The target was NrdH-redoxin from Micrococcaceae, a small redox protein with a thioredoxin-like fold. The binding site lay where a helical stretch, bearing both hydrophobic and charged side chains, met a set of strands and their adjoining loops. No experiment was involved, and every structure and binding effect here is a computational prediction.

Target sequence: MTINLYTPAEGCVQCNATIRTLDKLGVKYNKFTADPAEDVDGLLGEAIRERAAQGNLGQQFPFVQIFNEEHELTAEWCGNRPDMIATHVQAAL

Starting nanobody sequence: QVQLVESGGGLVQPGRSLRLSCAASGYKLQGQPMAWYRQAPGKQRELVASIFVYLIIYYADSVKGRFTISRDNGKNTVYLQMNSLKPEDTAVYYCNVKKLDYWGQGTQVTVSS

Co-folded model of the target and the binder:
């Protein structure tokens, strides 16, 4: 299971809450920041917003993706979603 | 040695489609941010589309809904499917691995009635 977490560069209360929940579960995750230093063109944040809009997921950070061992997307969401973490992360442990 | 080879350009009528290919050798494209750029005569080179890791994709507004970027990791190739082509799409198209400041010869796309 691969967990990808996309956050703004600064100031994200829902990101911190999501991170605390994942850390409490003892799971590993990849963190990507919508920061020009981590994305040469500075377009990662715009691309994330577009994907979230296309899926009707909302626009609040963090953006979260869950992949299985076959690298298939199994869930994605925006914002702090303890229900989604319980369903797609905790239940899969 | 790294090489990027663009292909699939040509002369087509407005409203038609082309698929461009960017094949890489000496470098694995899987997991790497990739982009297509274009440059028309007398204009600055502009970003057309980018493919990032994990299904995250960017399109310039001028091509959104008409162009589709994709990747085939088995063939180490990135594609640009260009539908509903317009004369304004006439340009030399380049693929680029964002971390490698490398530009090949490009492939010419000409859209003319």
């Amino acid at each position: 299971m691969t967990i990808n977490l996309y956050t703004p560069a600064e100031g994200c209360v829902q990101c911190n809450a999501t991170i605390r929940t994942l850390d409490k579960l003892g799971v590993k995750y990849n963190k990507f920041t919508a920061d020009p230093a981590e994305d040469v063109d500075g377009l990662l944040g715009e691309a994330i917003r577009e994907r979230a809009a296309q899926g009707n997921l909302g626009q609040q950070f963090p953006f979260v993706q869950i992949f299985n061992e076959e690298h298939e997307l199994t869930a994605e969401w925006c914002g702090n979603r303890p229900d989604m973490i319980a369903t797609h992360v905790q239940a899969a442990l | 040695q790294v090489q990027l080879v663009e292909s699939g350009g040509g002369l087509v009528q407005p409203g038609r489609s082309l698929r461009l290919s960017c094949a890489a050798s000496g470098y694995k494209l899987q997991g790497q941010p990739m982009a297509w750029y274009r440059q028309a005569p007398g204009k600055q080179r502009e970003l057309v589309a980018s493919i990032f890791v994990y299904l995250i994709i960017y399109y310039a507004d001028s091509v959104k809904g008409r162009f589709t970027i994709s990747r085939d990791n088995g063939k180490n190739t990135v594609y640009l499917q260009m539908n509903s082509l317009k004369p304004e799409d006439t340009a030399v198209y380049y693929c680029n691995v964002k971390k490698l400041d490398y530009w090949g010869q490009g492939t010419q796309v000409t859209v003319s009635s």

Residues are numbered sequentially along each chain, without an antibody numbering scheme. All substitutions were in the nanobody, and target residues are labelled as such. Each round modified the incumbent, the best design up to that point, and was judged against it. The starting design bound mainly through CDR2 in the model, supported by framework L47 and by K98 of CDR3.

Round 1 introduced F52G/Y54A/I57L, all in CDR2. F52 had rested on target L43, L44 and A47, and I57 had grazed target A47. Y54 had lain against target N4, F32 and F67, its backbone hydrogen-bonded to target Q65. As a result of these substitutions, predicted affinity was lost. No reliable pose emerged, plausibly because two aromatic rings had been removed at once.

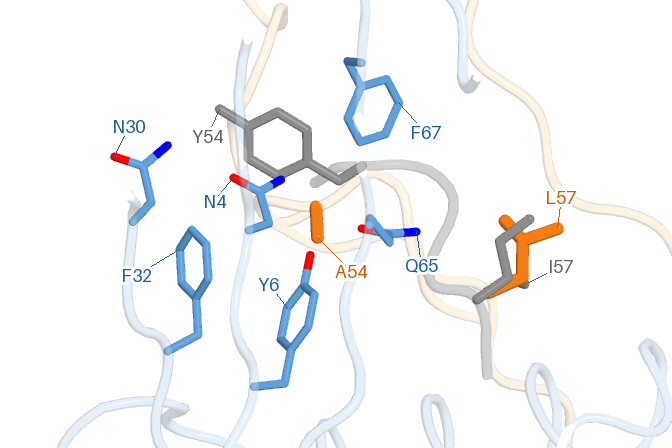
Y54A/I57L overlaid on the earlier pose near target N4, F32, Q65 and F67, with old side chains gray, new ones orange and target residues blue. Dashes in these pictures mark polar contacts in a single prediction; only those that persist from model to model count as bonds in the text.

Round 2 tried Y54R/I57W/Y58F, revisiting two of those positions and altering Y58, which had leaned on target L43 and E46. The computed outcome was a destabilized complex. The variant could not be placed with confidence, and the added charge, added bulk and missing hydroxyl could not be judged separately.

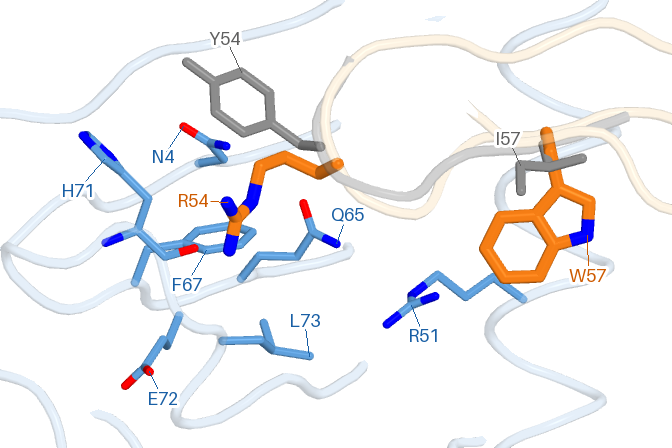
Y54R/I57W overlaid on the earlier pose near target R51, Q65, F67 and L73.

Round 3 made Y58G alone, removing the ring from target L43 and E46. Of the two designs, the better predicted binder was the incumbent. The variant had no dependable pose, suggesting that this arrangement drew support from the side chain at 58.

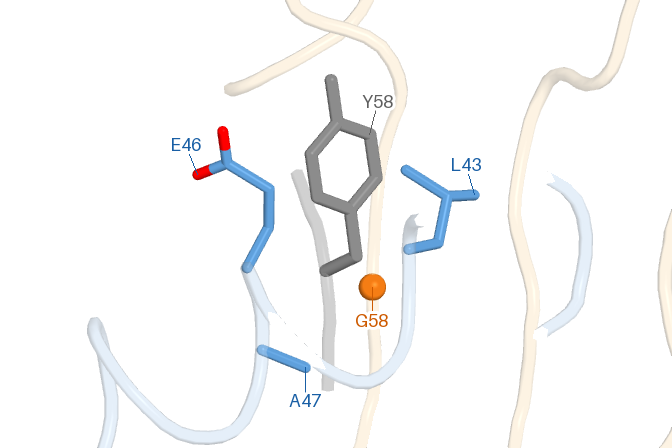
Y58G beside target L43, E46 and A47.

Round 4 combined Y54P/Y58K/K98R, replacing both tyrosines and the lysine that had formed a salt bridge with target D41. Under this variant, the modelled interaction was essentially unaffected, and the incumbent stayed. P54 retained only target F67, K58 paired with target E46 and E50, and R98 kept the salt bridge. I56 also gained target R51 and Q65. These additions may have offset the lost aromatic packing.

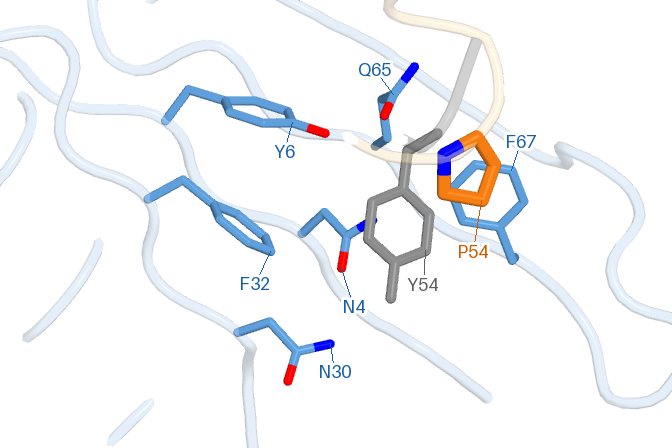
Y54P near target N4, F32, Q65 and F67.

Round 5 tested F52S at the ring covering target L43, L44 and A47. According to the structural model, binding decreased. No convincing pose remained, perhaps because a small polar serine covers a hydrophobic patch poorly.

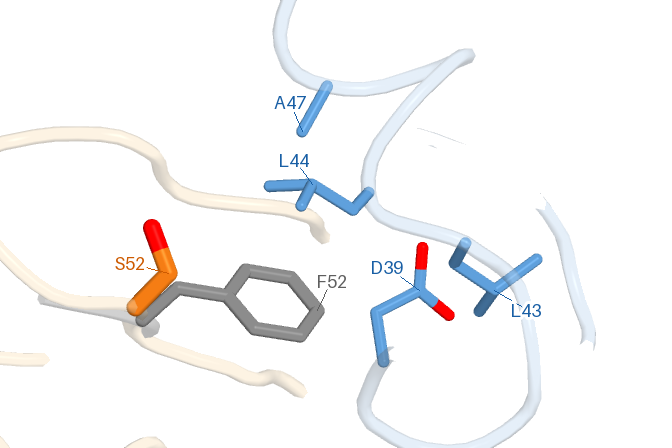
F52S facing target L43, L44 and A47.

Round 6 put F52W against the same patch. The prediction was that this weakened binding, again leaving the pose uncertain. Tryptophan is hydrophobic, so its size or shape was the likelier difficulty.

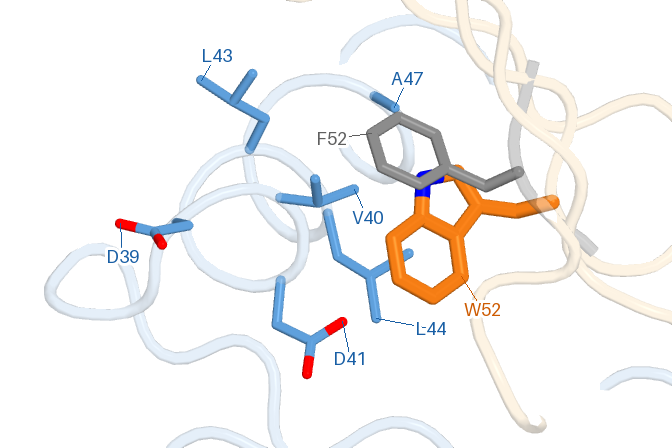
F52W among target V40, L43, L44 and A47.

Round 7 introduced P33L/F52V/V53N. F52 still covered that patch, while neither P33 in CDR1 nor V53 in CDR2 had touched the target consistently. With these substitutions, predicted affinity was gained, and the variant became the incumbent.

The nanobody shifted its pose. V52 now met target Y6 and F32, and L33 brushed target F32 and L44. N53 hydrogen-bonded to target Y6 and Q65 and lay against target F67. Y54 exchanged its links to target N4 and Q65 for a hydrogen bond to the backbone of target L73. L55 lost its backbone hydrogen bond to target R51, while I56 gained target R51 and Q65. A compact valine may have let the asparagine reach its partners, although no substitution could take sole credit.

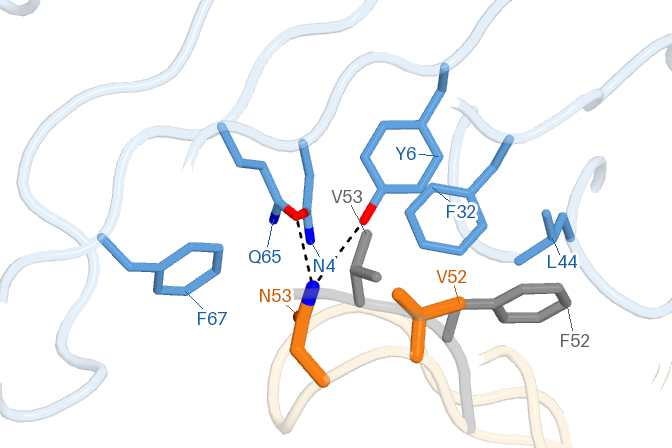
F52V/V53N near target Y6, F32, Q65 and F67, with the earlier binder overlaid on the variant's pose.

Round 8 tried G31Q/Y58N. G31 in CDR1 had just reached target F32, and Y58 still leaned on target L43 and E46. The computed outcome was a greatly destabilized complex, with no trustworthy pose. A side chain at 31 may have crowded the loop, but the effect of N58 could not be separated.

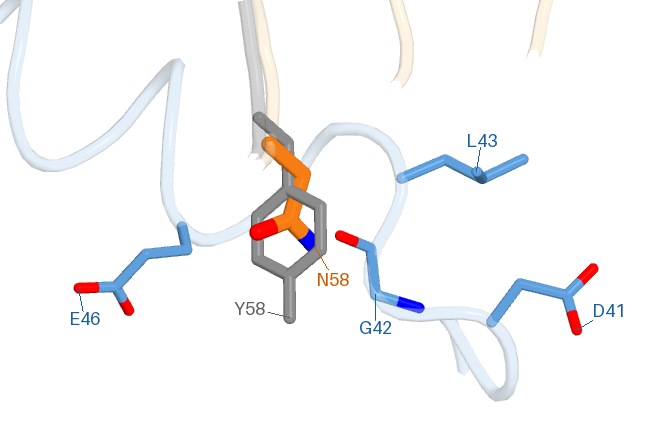
Y58N overlaid on the earlier pose near target D41, L43 and E46.

Round 9 combined Q30I/L33N/I56L. In CDR1, Q30 had grazed target H71 and L33 had brushed target F32 and L44, while I56 had sat against target R51 and Q65. Of the two designs, the incumbent was by far the better predicted binder. The variant found no reliable pose. Placing polar asparagine beside hydrophobic residues was one possible cause.

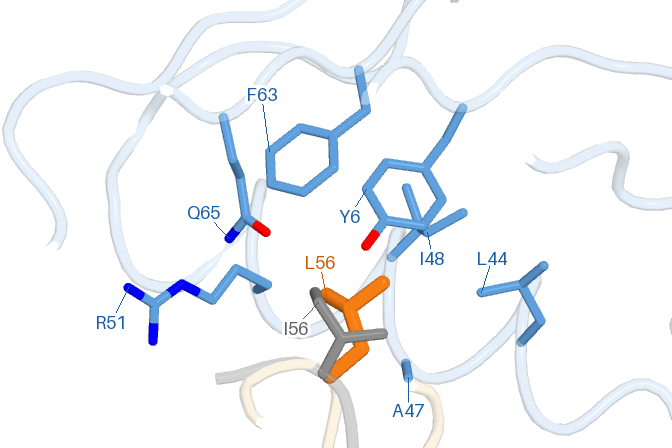
I56L among target Y6, I48, R51 and Q65.

Round 10 isolated I56L, moving the branch point of the side chain that touched target R51 and Q65. Under this variant, the modelled interaction was disfavoured. Yet L56 reached target Y6, A47, I48, R51 and F63, so its contacts did not explain the decline.

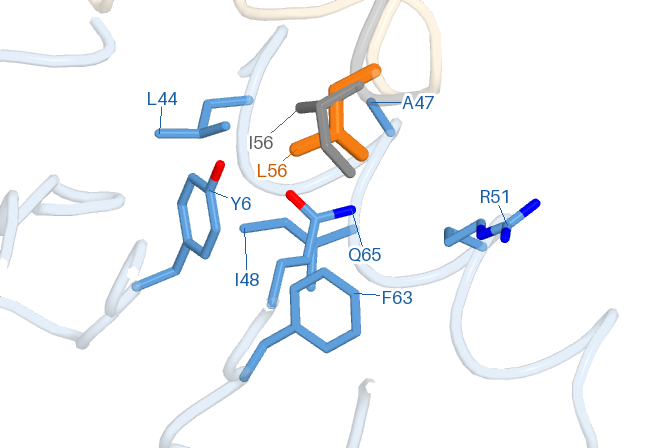
I56L near target Y6, A47, I48, R51 and F63.

Round 11 applied Y58G to the current incumbent, again taking the ring off target L43 and E46. According to the structural model, binding increased greatly, and the substitution was kept. G58 scarcely met target L43, but Q30 settled against target H71, and L33 against target F32 and V40. Removing the ring probably let CDR1 seat more closely in the shifted pose. The substitution from round 3 thus had the opposite effect in a different background.

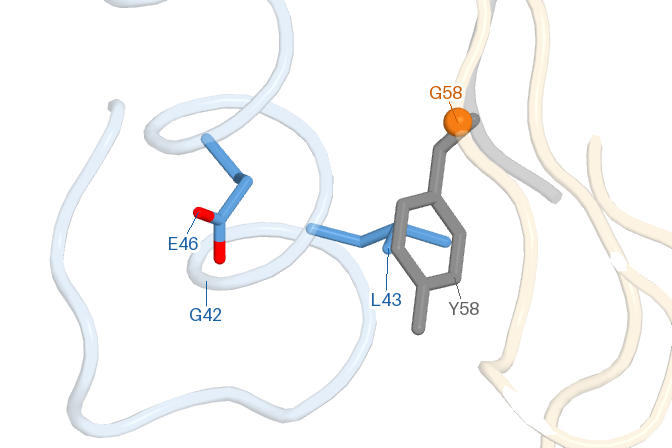
Y58G beside target G42, L43 and E46.

Round 12 tested N53I, replacing the amide that hydrogen-bonded to target Y6 and Q65 beside target F67. The prediction was a severe weakening of binding, without a credible pose. Isoleucine's side chain cannot form hydrogen bonds, which suggested that those of N53 helped anchor this arrangement.

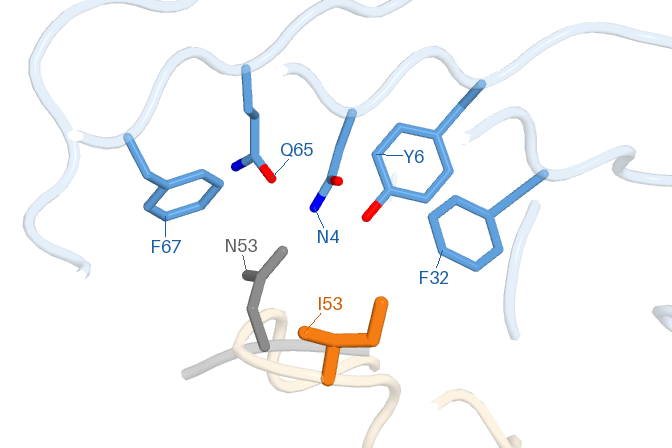
N53I facing target Y6, Q65 and F67.

Round 13 paired Q30S/I56L. Q30 had touched and hydrogen-bonded to target H71, and I56 had contacted target Y6, R51 and Q65. As a result of the pair, predicted affinity was gained, and both were carried forward. S30 made no lasting contact, whereas L56 kept the isoleucine's partners and added target L44, A47, I48 and F63. Fuller occupation of this pocket may have helped. However, I56L alone had been unfavourable in round 10, so any benefit presumably depended on G58 or S30.

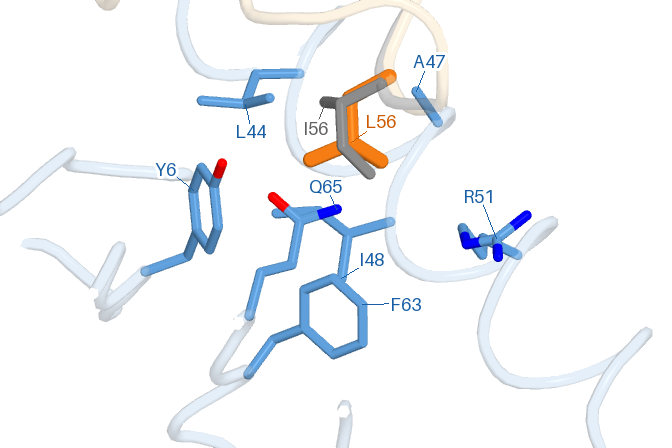
I56L surrounded by target Y6, L44, I48, R51 and F63.

Round 14 introduced G31T/L33D. G31 had lightly touched target F32, and L33 had rested on target F32 and V40. The computed outcome was a strongly destabilized complex with no settled pose. Aspartate would put a charge on a hydrophobic patch near acidic target D41, and threonine might crowd the loop. Either could have been responsible.

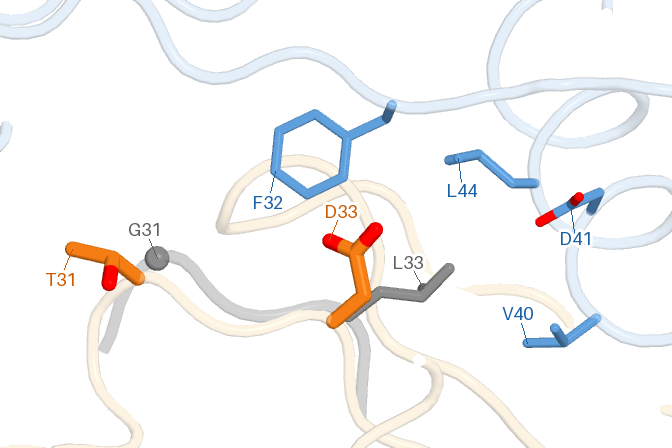
G31T/L33D overlaid on the earlier pose near target F32, V40, D41 and L44.

Round 15 tried Y54S/K98D. Y54 had hydrogen-bonded to the backbone of target L73, while K98 had bridged to target E38 and D41 and lain against target V40. Of the two designs, the better predicted binder was the incumbent. Neither new residue held a steady contact. Serine was probably too short, and aspartate would be expected to repel the acidic pair.

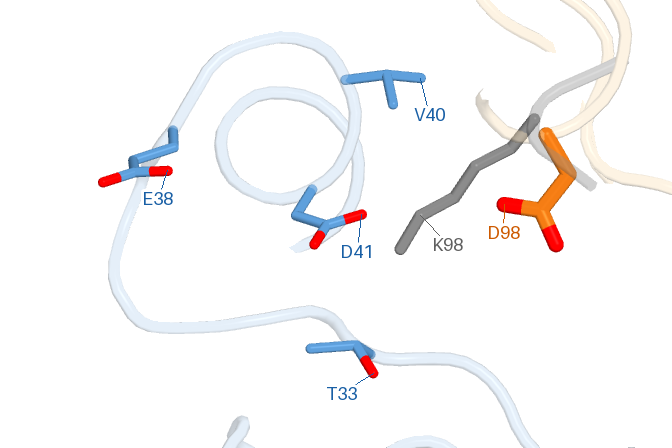
K98D near target E38, V40 and D41.

Round 16 made Y54L/Y59L, changing the tyrosine bonded to the backbone of target L73 and another in CDR2 that grazed target L43. Under this variant, the modelled interaction was disfavoured. L59 kept its light touch, but L54 made no stable contact and K98 lost its salt bridge to target E38. Those missing polar links may account for the decline.

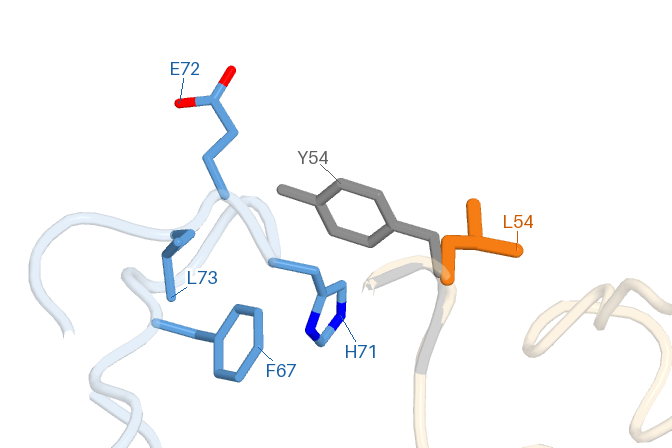
Y54L near target F67, H71, E72 and L73.

The best design was therefore that of round 13, carrying Q30S/P33L/F52V/V53N/I56L/Y58G. It had a confidently modelled interface and was predicted to bind far better than the starting nanobody.

Final nanobody sequence: QVQLVESGGGLVQPGRSLRLSCAASGYKLSGQLMAWYRQAPGKQRELVASIVNYLLIGYADSVKGRFTISRDNGKNTVYLQMNSLKPEDTAVYYCNVKKLDYWGQGTQVTVSS

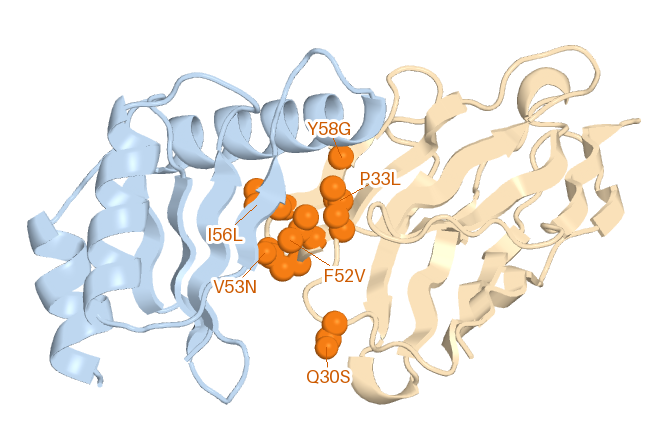
The whole final complex, with the target pale blue, the binder pale orange and side chains that differ from the start as orange spheres.

Against this target, the predictions favoured a hydrophobic CDR2 with well-placed polar anchors. V52 covered target Y6, F32 and L44, L55 lay on target R51 and L73, and L56 filled the pocket between helix and strands. Position 53 favoured asparagine, bonded to target Y6 and Q65, and position 54 appeared to suit a tyrosine reaching the target backbone. Around this core, hydrophobic L33 met target F32 and V40, positively charged K98 paired with target E38 and D41, and framework Y37 and L47 rested near target D39. Glycine was preferred at 58, but only in the shifted pose.

The predictions argued against isoleucine at 53 and, in the original pose, serine or tryptophan at 52. Less firmly, since these came in combinations, they discouraged side chains at 31, polar residues at 33, loss of the tyrosine at 54 in the shifted pose, and a negative charge at 98.